A site made largely of β-strands poses a double chemical problem: a binder has to satisfy exposed backbone hydrogen-bonding groups while fitting around a mixture of greasy and charged side chains. Here that site belongs to a DUF1653 domain-containing protein, and the binder is a 74-residue minibinder.

Target sequence: MQPAAGIYRHYKGQRYRVLGTAQHSETMEPLVVYQALYGDFGLWVRPATMFCETVELDGEPLPRFALEQAETTPADDHTASVADREDPQR

Starting binder: GTYYRAELVNDPKSPYYELLVYEGDSDEPIRVELEKEFFKENPDVLLRIYSEDGEVIAKFRLTEKDGVLTAERV

Folding the sequences together gives this model.
């Protein structure tokens, strides 16, 4: 159960590109490797379960990261507002 | 707290770097494969790792120069 590669929108509004997965060598736990499409364009790794979680905003459930474009679609032309706060994806 | 370290595996015949991220004295790393082509556009990039609790617990600066990738804990 791993998220598809592609462009995702975090519920706080920022966009990320899922590049692939990583794996804990003993437990085989999948982790997601993704890149911020804003700021320093840094790489991030987190457990796949956390990446795929549902969060609650104003009493409504929504995905922490929502798939917007599958990997076959370039994502660099979006003009979303950039939040420059520390760790905007928490 | 727990610390993290990284070791890099570079097979010249592979299109991937393999980054091995170890927690403390564990010998069971997280294995991260990163396409070498990714570094053509991103030769100096910060890698951040989340814990299960949603906190950033480790940061590495990944720098690719002259076909050599290094990882430095920051």
């Amino acid at each position: 159960m791993q998220p598809a590669a592609g462009i995702y929108r975090h519920y706080k509004g920022q966009r990320y590109r899922v590049l692939g997965t990583a794996q804990h060598s003993e437990t085989m736990e999948p982790l997601v490797v993704y890149q911020a499409l804003y700021g320093d364009f840094g790489l991030w790794v987190r457990p796949a379960t956390m990446f795929c979680e549902t969060v609650e905003l104003d009493g409504e459930p929504l995905p922490r990261f929502a798939l917007e474009q599958a990997e076959t679609t370039p994502a660099d032309d979006h003009t979303a507002s950039v939040a420059d706060r520390e760790d905007p994806q928490r | 707290g727990t610390y993290y370290r990284a070791e890099l595996v570079n097979d010249p015949k592979s299109p991937y770097y393999e980054l091995l991220v170890y927690e403390g004295d564990s010998d069971e790393p997280i294995r991260v494969e990163l396409e070498k082509e990714f570094f053509k556009e991103n030769p100096d990039v910060l890698l951040r790792i989340y814990s299960e609790d949603g906190e950033v617990i480790a940061k590495f600066r990944l720098t690719e120069k002259d076909g050599v990738l290094t990882a430095e804990r920051v």

All structures and binding outcomes here are predictions, with no measurements behind them. Each design makes one change to the reference, the best binder so far, which is initially the starting sequence.

## Design 1: Ile49→Gly

Q: Ile49, in the binder's fourth strand, rests against target Val45. What does Ile49→Gly do?

A: The design is far less likely to bind, by the model, and has no reliable bound position. Glycine removes the hydrophobic side chain and loosens the backbone, probably costing both packing and strand stability.

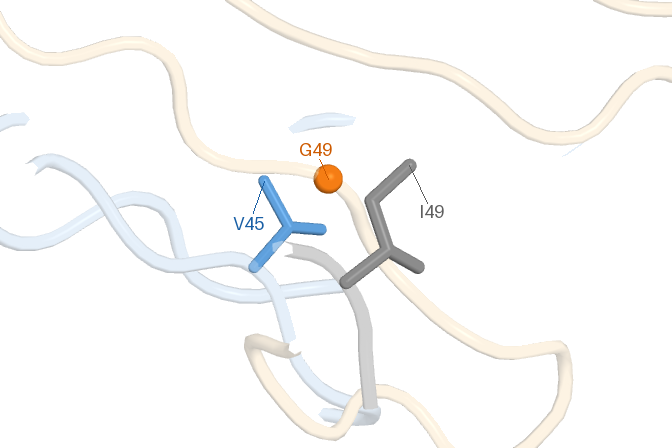
Ile49→Gly beside target Val45, with the old side chain in gray, the new residue in orange and the target in blue. Only one of the repeated predictions is pictured each time, with dashes for its possible hydrogen bonds; a bond that most other predictions lack is treated as absent in the text.

## Design 2: Arg48→Pro

Q: Binder Arg48 forms a salt bridge with target Asp40, lies against target Trp44 and shares backbone hydrogen bonds with target Leu43 and Val45. How does Arg48→Pro fare?

A: The modelled interface deteriorates sharply, leaving no dependable complex. Proline lacks both a positive charge and a backbone NH, so it likely disrupts the salt bridge and the strand pairing together.

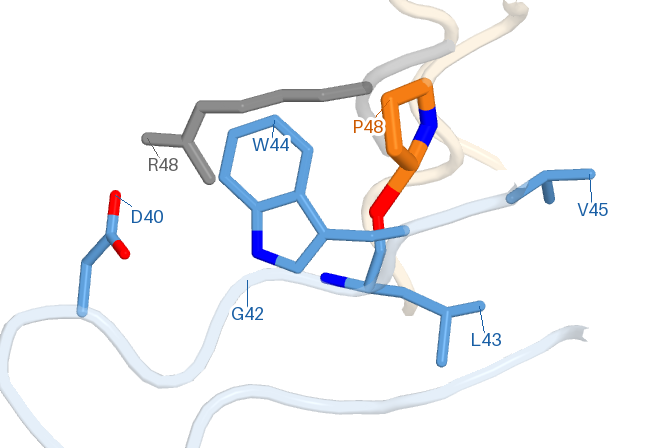
Arg48→Pro with target Asp40, Leu43, Trp44 and Val45.

## Design 3: Leu62→Lys

Q: Leu62, in the binder's fifth strand, only grazes target Leu43. What follows from Leu62→Lys?

A: Predicted binding is far weaker, and the binder's placement becomes uncertain. So slight a contact hardly explains this; lysine may instead put a charge where the binder's own fold needs a hydrophobic residue.

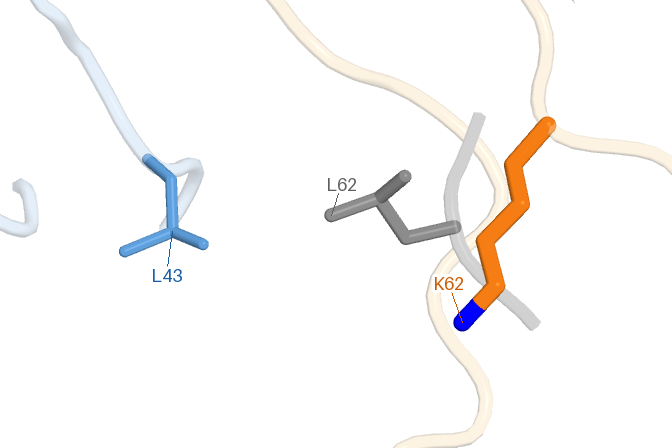
Leu62→Lys near target Leu43.

## Design 4: Ser51→Tyr

Q: Ser51, in the binder's fourth strand, lightly brushes target Pro47 and Met50. What is the effect of Ser51→Tyr?

A: This design is predicted to bind far more tightly and becomes the reference. Tyr51 hydrogen-bonds to target Glu29 and settles against target Leu31 and Pro47, suggesting that its ring covers surface beyond serine's reach. Elsewhere, binder Tyr50 trades target Gln89 for Met50, and binder Gly54 and Glu55 lose their links to target Arg90.

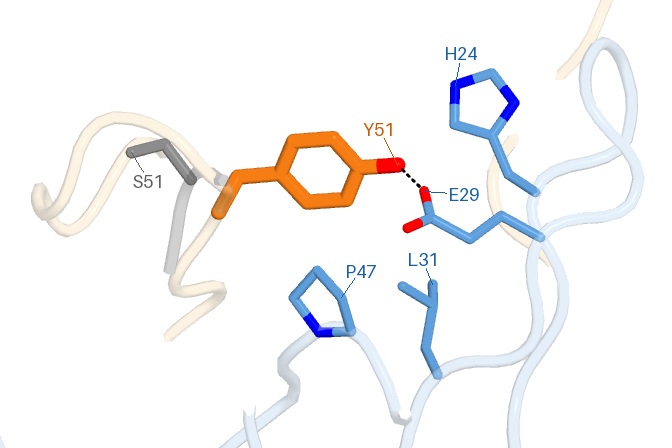
Ser51→Tyr among target His24, Glu29, Leu31 and Pro47.

## Design 5: Tyr51→Val

Q: Binder Tyr51 now engages target Glu29, Leu31 and Pro47. How does Tyr51→Val compare?

A: The modelled interaction gets weaker. Valine only skims target Pro47 and Met50, and binder Tyr50 loses its contact with that methionine. Although valine suits strands, it seems too short here and offers no hydroxyl.

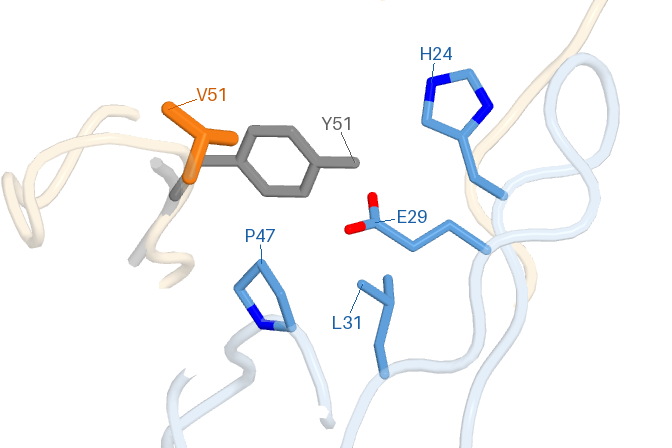
Tyr51→Val with target His24, Glu29, Leu31 and Pro47.

## Design 6: Leu46→Gln

Q: Leu46, in the binder's fourth strand, pairs with target Leu43 backbone to backbone. What happens with Leu46→Gln?

A: The design is predicted to bind more weakly. The backbone hydrogen bond survives, while binder Tyr50 parts from target Met50. The contacts at the changed position offer no explanation.

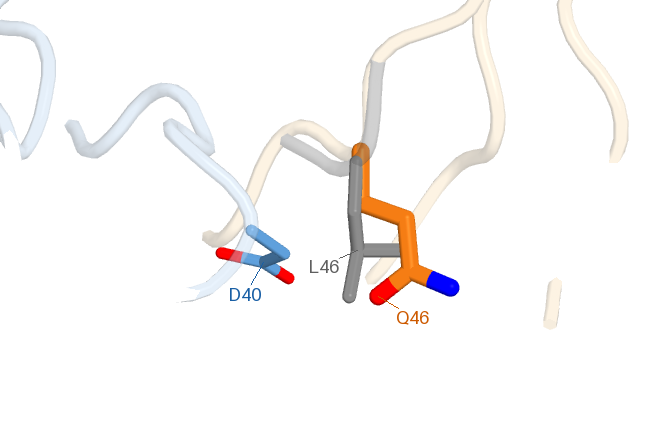
Leu46→Gln near target Asp40.

## Design 7: Tyr50→Pro

Q: Binder Tyr50 lies against target Trp44, Arg46 and Met50, and its backbone hydrogen-bonds to that of target Val45. What does Tyr50→Pro do?

A: By the model, binding becomes far less likely, and no convincing arrangement emerges. Proline probably interrupts the strand pairing while also removing a broad aromatic surface; this change cannot separate those effects.

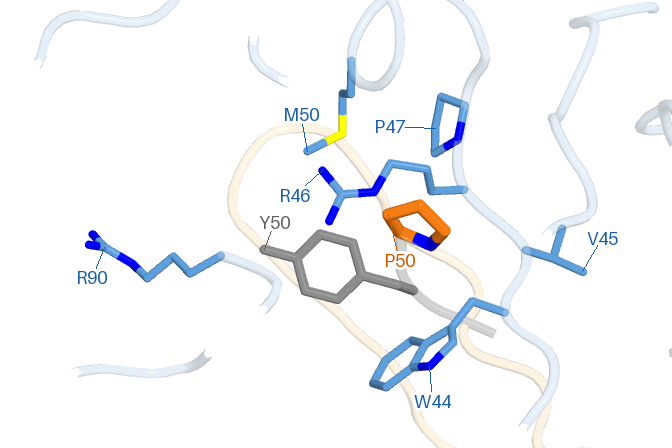
Tyr50→Pro with target Trp44, Val45, Arg46 and Met50.

## Design 8: Leu46→Glu

Q: Binder Leu46 holds target Leu43 through a backbone hydrogen bond. What comes of Leu46→Glu?

A: Predicted binding is about the same, so the reference stands. The backbone bond persists, apparently indifferent to the added charge. Binder Tyr50 again loses target Met50, so that loss alone is unlikely to explain the glutamine result.

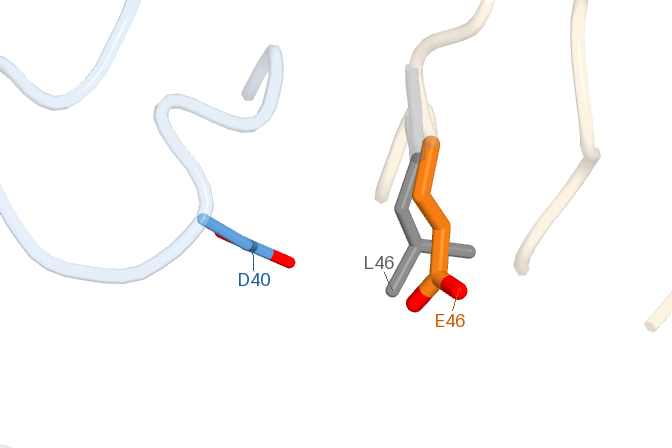
Leu46→Glu near target Asp40.

## Design 9: Ile30→Thr

Q: Ile30, in the binder's third strand, sits against target His24 and Leu31. How does Ile30→Thr fare?

A: The modelled interface deteriorates. Threonine makes only glancing contact with target Gln23, His24, Ser25 and Leu31, and binder Tyr50 loses target Met50. A smaller, more polar side chain probably covers this patch less well.

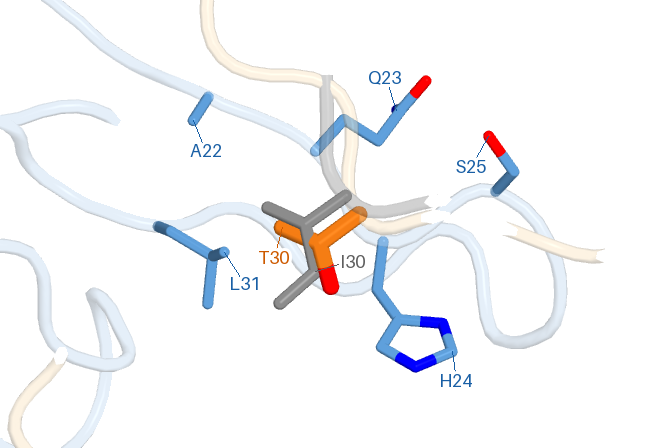
Ile30→Thr with target Gln23, His24, Ser25 and Leu31.

## Design 10: Leu47→His

Q: Leu47, in the binder's fourth strand, nestles against target Leu43. What is the effect of Leu47→His?

A: The modelled interaction gets much weaker, with no trustworthy binding geometry. Histidine's polar, rigid ring is likely a poor substitute for leucine on this hydrophobic surface.

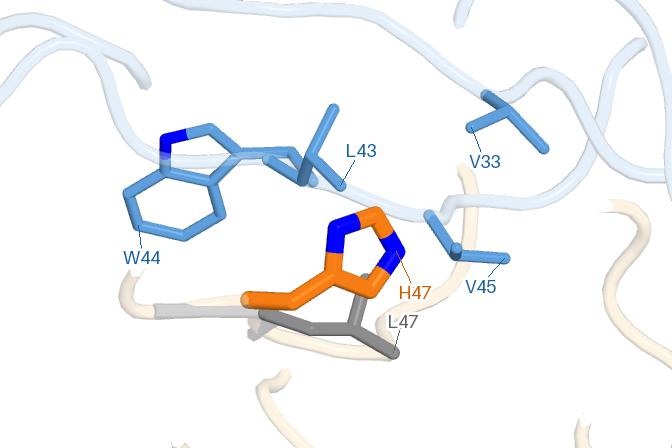
Leu47→His with target Val33, Leu43, Trp44 and Val45.

## Design 11: Val56→Ile

Q: Val56, in the binder's fifth strand, touches target Trp44. What does Val56→Ile do?

A: The design is about as likely to bind, by the model, and the reference keeps valine. Isoleucine meets the same tryptophan, so its extra carbon seems to add little.

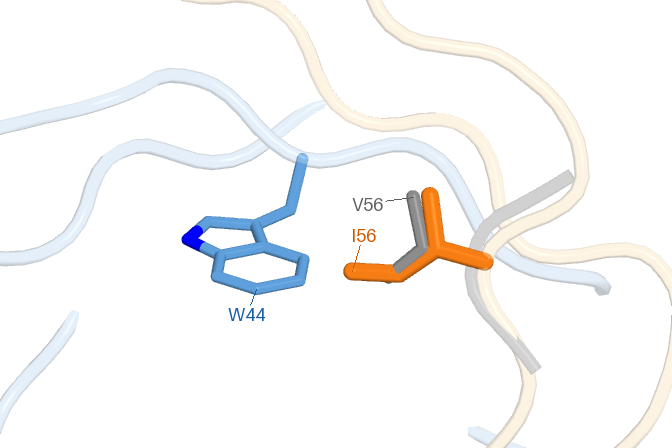
Val56→Ile beside target Trp44.

## Design 12: Arg48→Pro

Q: Binder Arg48 still contacts target Asp40, Leu43, Trp44 and Val45. How does Arg48→Pro fare with Tyr51 in the binder?

A: The design is predicted to bind far more weakly and again cannot be placed reliably. The tyrosine apparently cannot make up for disrupting the middle of the paired strand.

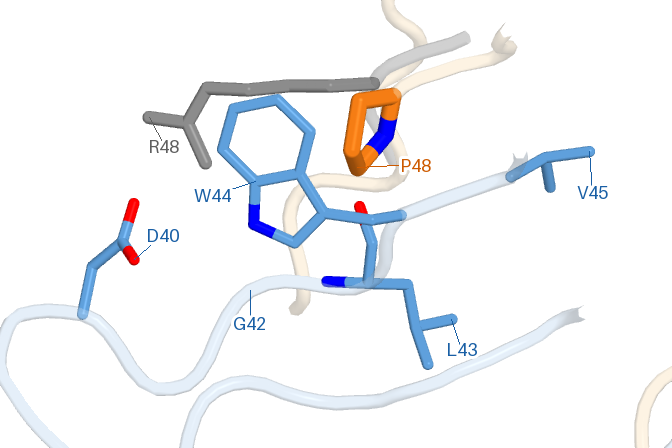
Arg48→Pro alongside target Asp40, Leu43, Trp44 and Val45.

## Design 13: Leu46→Trp

Q: Binder Leu46 meets target Leu43 through its backbone. What follows from Leu46→Trp?

A: Binding is less likely, by the model. The backbone hydrogen bond remains, and the contacts do not reveal why tryptophan is disfavored.

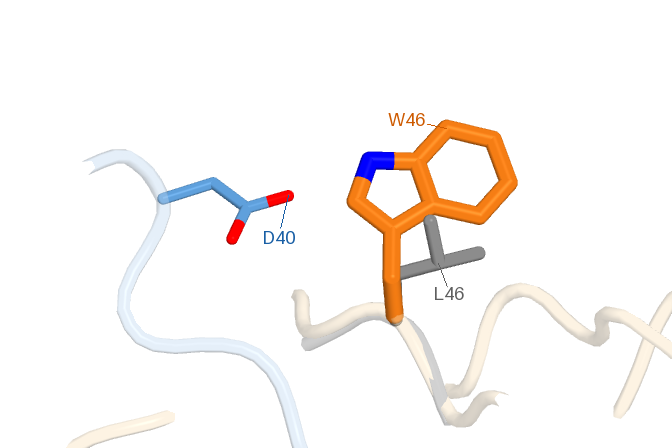
Leu46→Trp near target Asp40.

## Design 14: Pro29→Tyr

Q: Pro29, in the binder's third strand, hydrogen-bonds through its backbone to target Ser25. What happens with Pro29→Tyr?

A: The modelled interface improves greatly, and this design, which retains Tyr51, becomes the reference. Tyr29 keeps the hydrogen bonds and also presses against target Ser25, while target His24 now touches binder Glu28 in place of Ile30. The added packing may help, as may relieving the strand of proline's constraint.

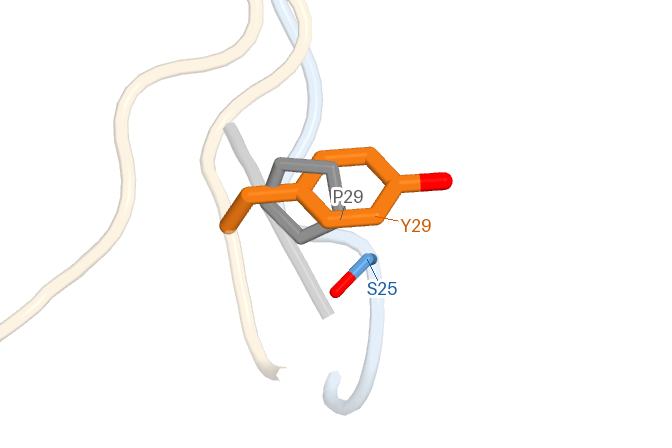
Pro29→Tyr beside target Ser25.

## Design 15: Tyr51→Arg

Q: Binder Tyr51 hydrogen-bonds to target Glu29 and lies against target Glu29, Leu31 and Pro47. How does Tyr51→Arg compare?

A: Predicted binding is weaker. Arginine forms no salt bridge with the glutamate and merely brushes target Pro47 and Met50, while binder Val56 loses target Trp44. Together with serine and valine, this suggests that the site prefers a hydroxyl-bearing ring to a small or flexible side chain.

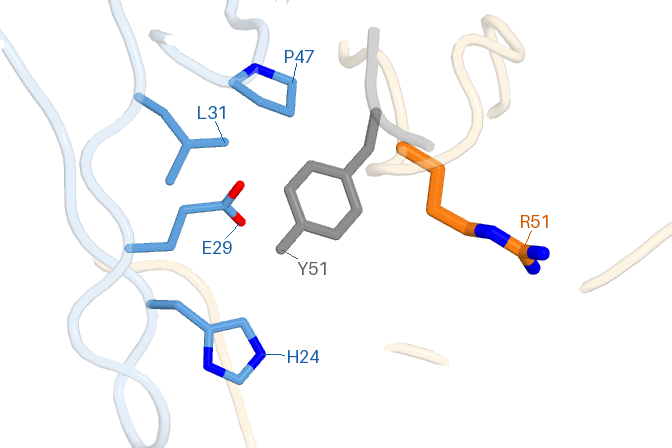
Tyr51→Arg among target His24, Glu29, Leu31 and Pro47.

## Design 16: Leu46→Thr

Q: In this reference, binder Leu46 still pairs with the backbone of target Leu43. What does Leu46→Thr do?

A: The modelled interaction is essentially unchanged, and leucine stays. The backbone bond holds, although binder Leu47 loses a contact that it makes with target Trp44 in the reference. The backbone seems to be this position's main contribution, but why threonine and glutamate are tolerated while glutamine and tryptophan are not remains unclear.

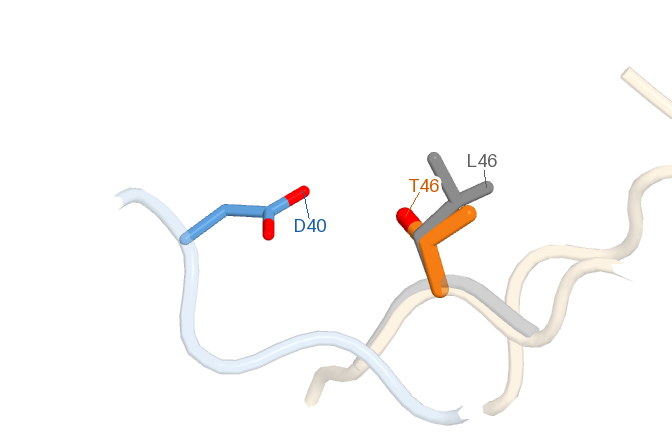
Leu46→Thr near target Asp40.

## Design 17: Glu23→Gln

Q: Glu23, in the binder's second strand, has no lasting contact with the target. What comes of Glu23→Gln?

A: Predicted binding holds roughly level, and the change is not carried forward. Glutamine makes no consistent contact either, so this charge probably matters little to the interface.

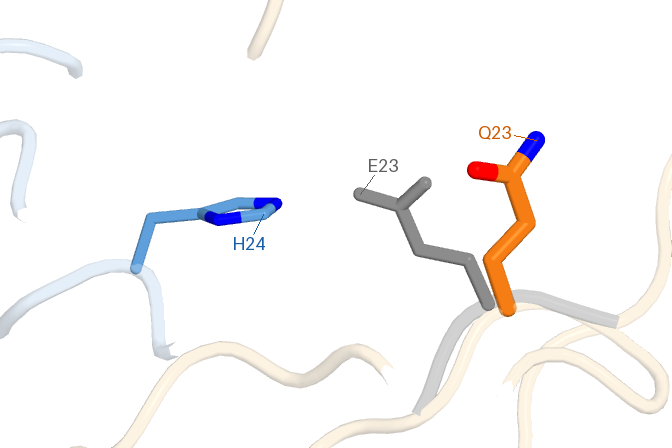
Glu23→Gln with target His24.

## Design 18: Leu47→His

Q: Binder Leu47 now rests against target Leu43 and Trp44. How does Leu47→His fare with both Tyr29 and Tyr51 in the binder?

A: The modelled interface deteriorates severely, and no credible complex results. As before, the likely cause is a polar ring in a hydrophobic spot, a cost that gains elsewhere do not offset.

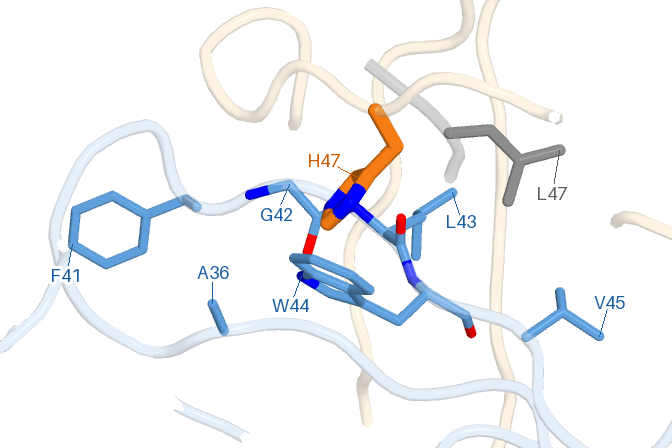
Leu47→His with target Phe41, Leu43, Trp44 and Val45.

## What the target wants

The best design overall is design 14, which carries Pro29→Tyr and Ser51→Tyr and is predicted to bind far more tightly than the starting binder.

Final sequence: GTYYRAELVNDPKSPYYELLVYEGDSDEYIRVELEKEFFKENPDVLLRIYYEDGEVIAKFRLTEKDGVLTAERV

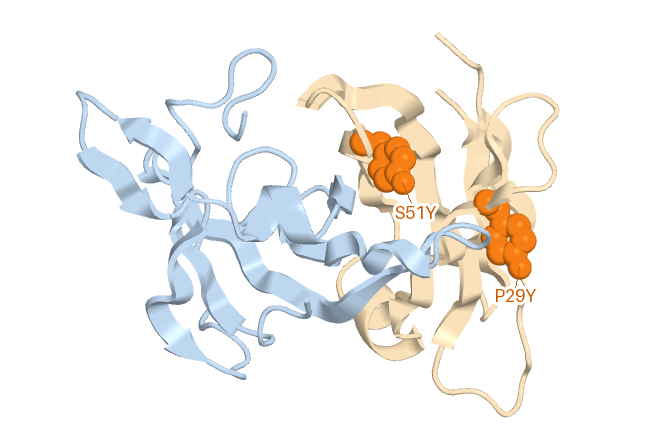
The final complex, with the target in pale blue, the binder in pale orange and binder Tyr29 and Tyr51 as orange spheres.

The predictions favor a binder that pairs backbones with the target: binder positions 46, 48 and 50 with target Leu43 and Val45, and binder positions 29 and 31 with target Ser25 and Gln23.

On that framework, they favor aliphatic side chains at binder positions 30, 47 and 49, covering target Leu31 and Leu43 through Val45. Binder Arg48 supplies a positive charge for target Asp40, and binder Tyr50 an aromatic face for target Trp44 and Arg46, though both are tested only against proline. Tyrosine is the best residue tried at binder position 51, reaching target Glu29, Leu31 and Pro47, and at position 29, against target Ser25.

Within the binder, the predictions disfavor proline at 48 or 50, glycine at 49, valine or arginine at 51, and the polar replacements tried at 30, 47 and 62. Position 46 accepts glutamate or threonine but does less well with glutamine or tryptophan, while the conservative changes at 23 and 56 make little predicted difference.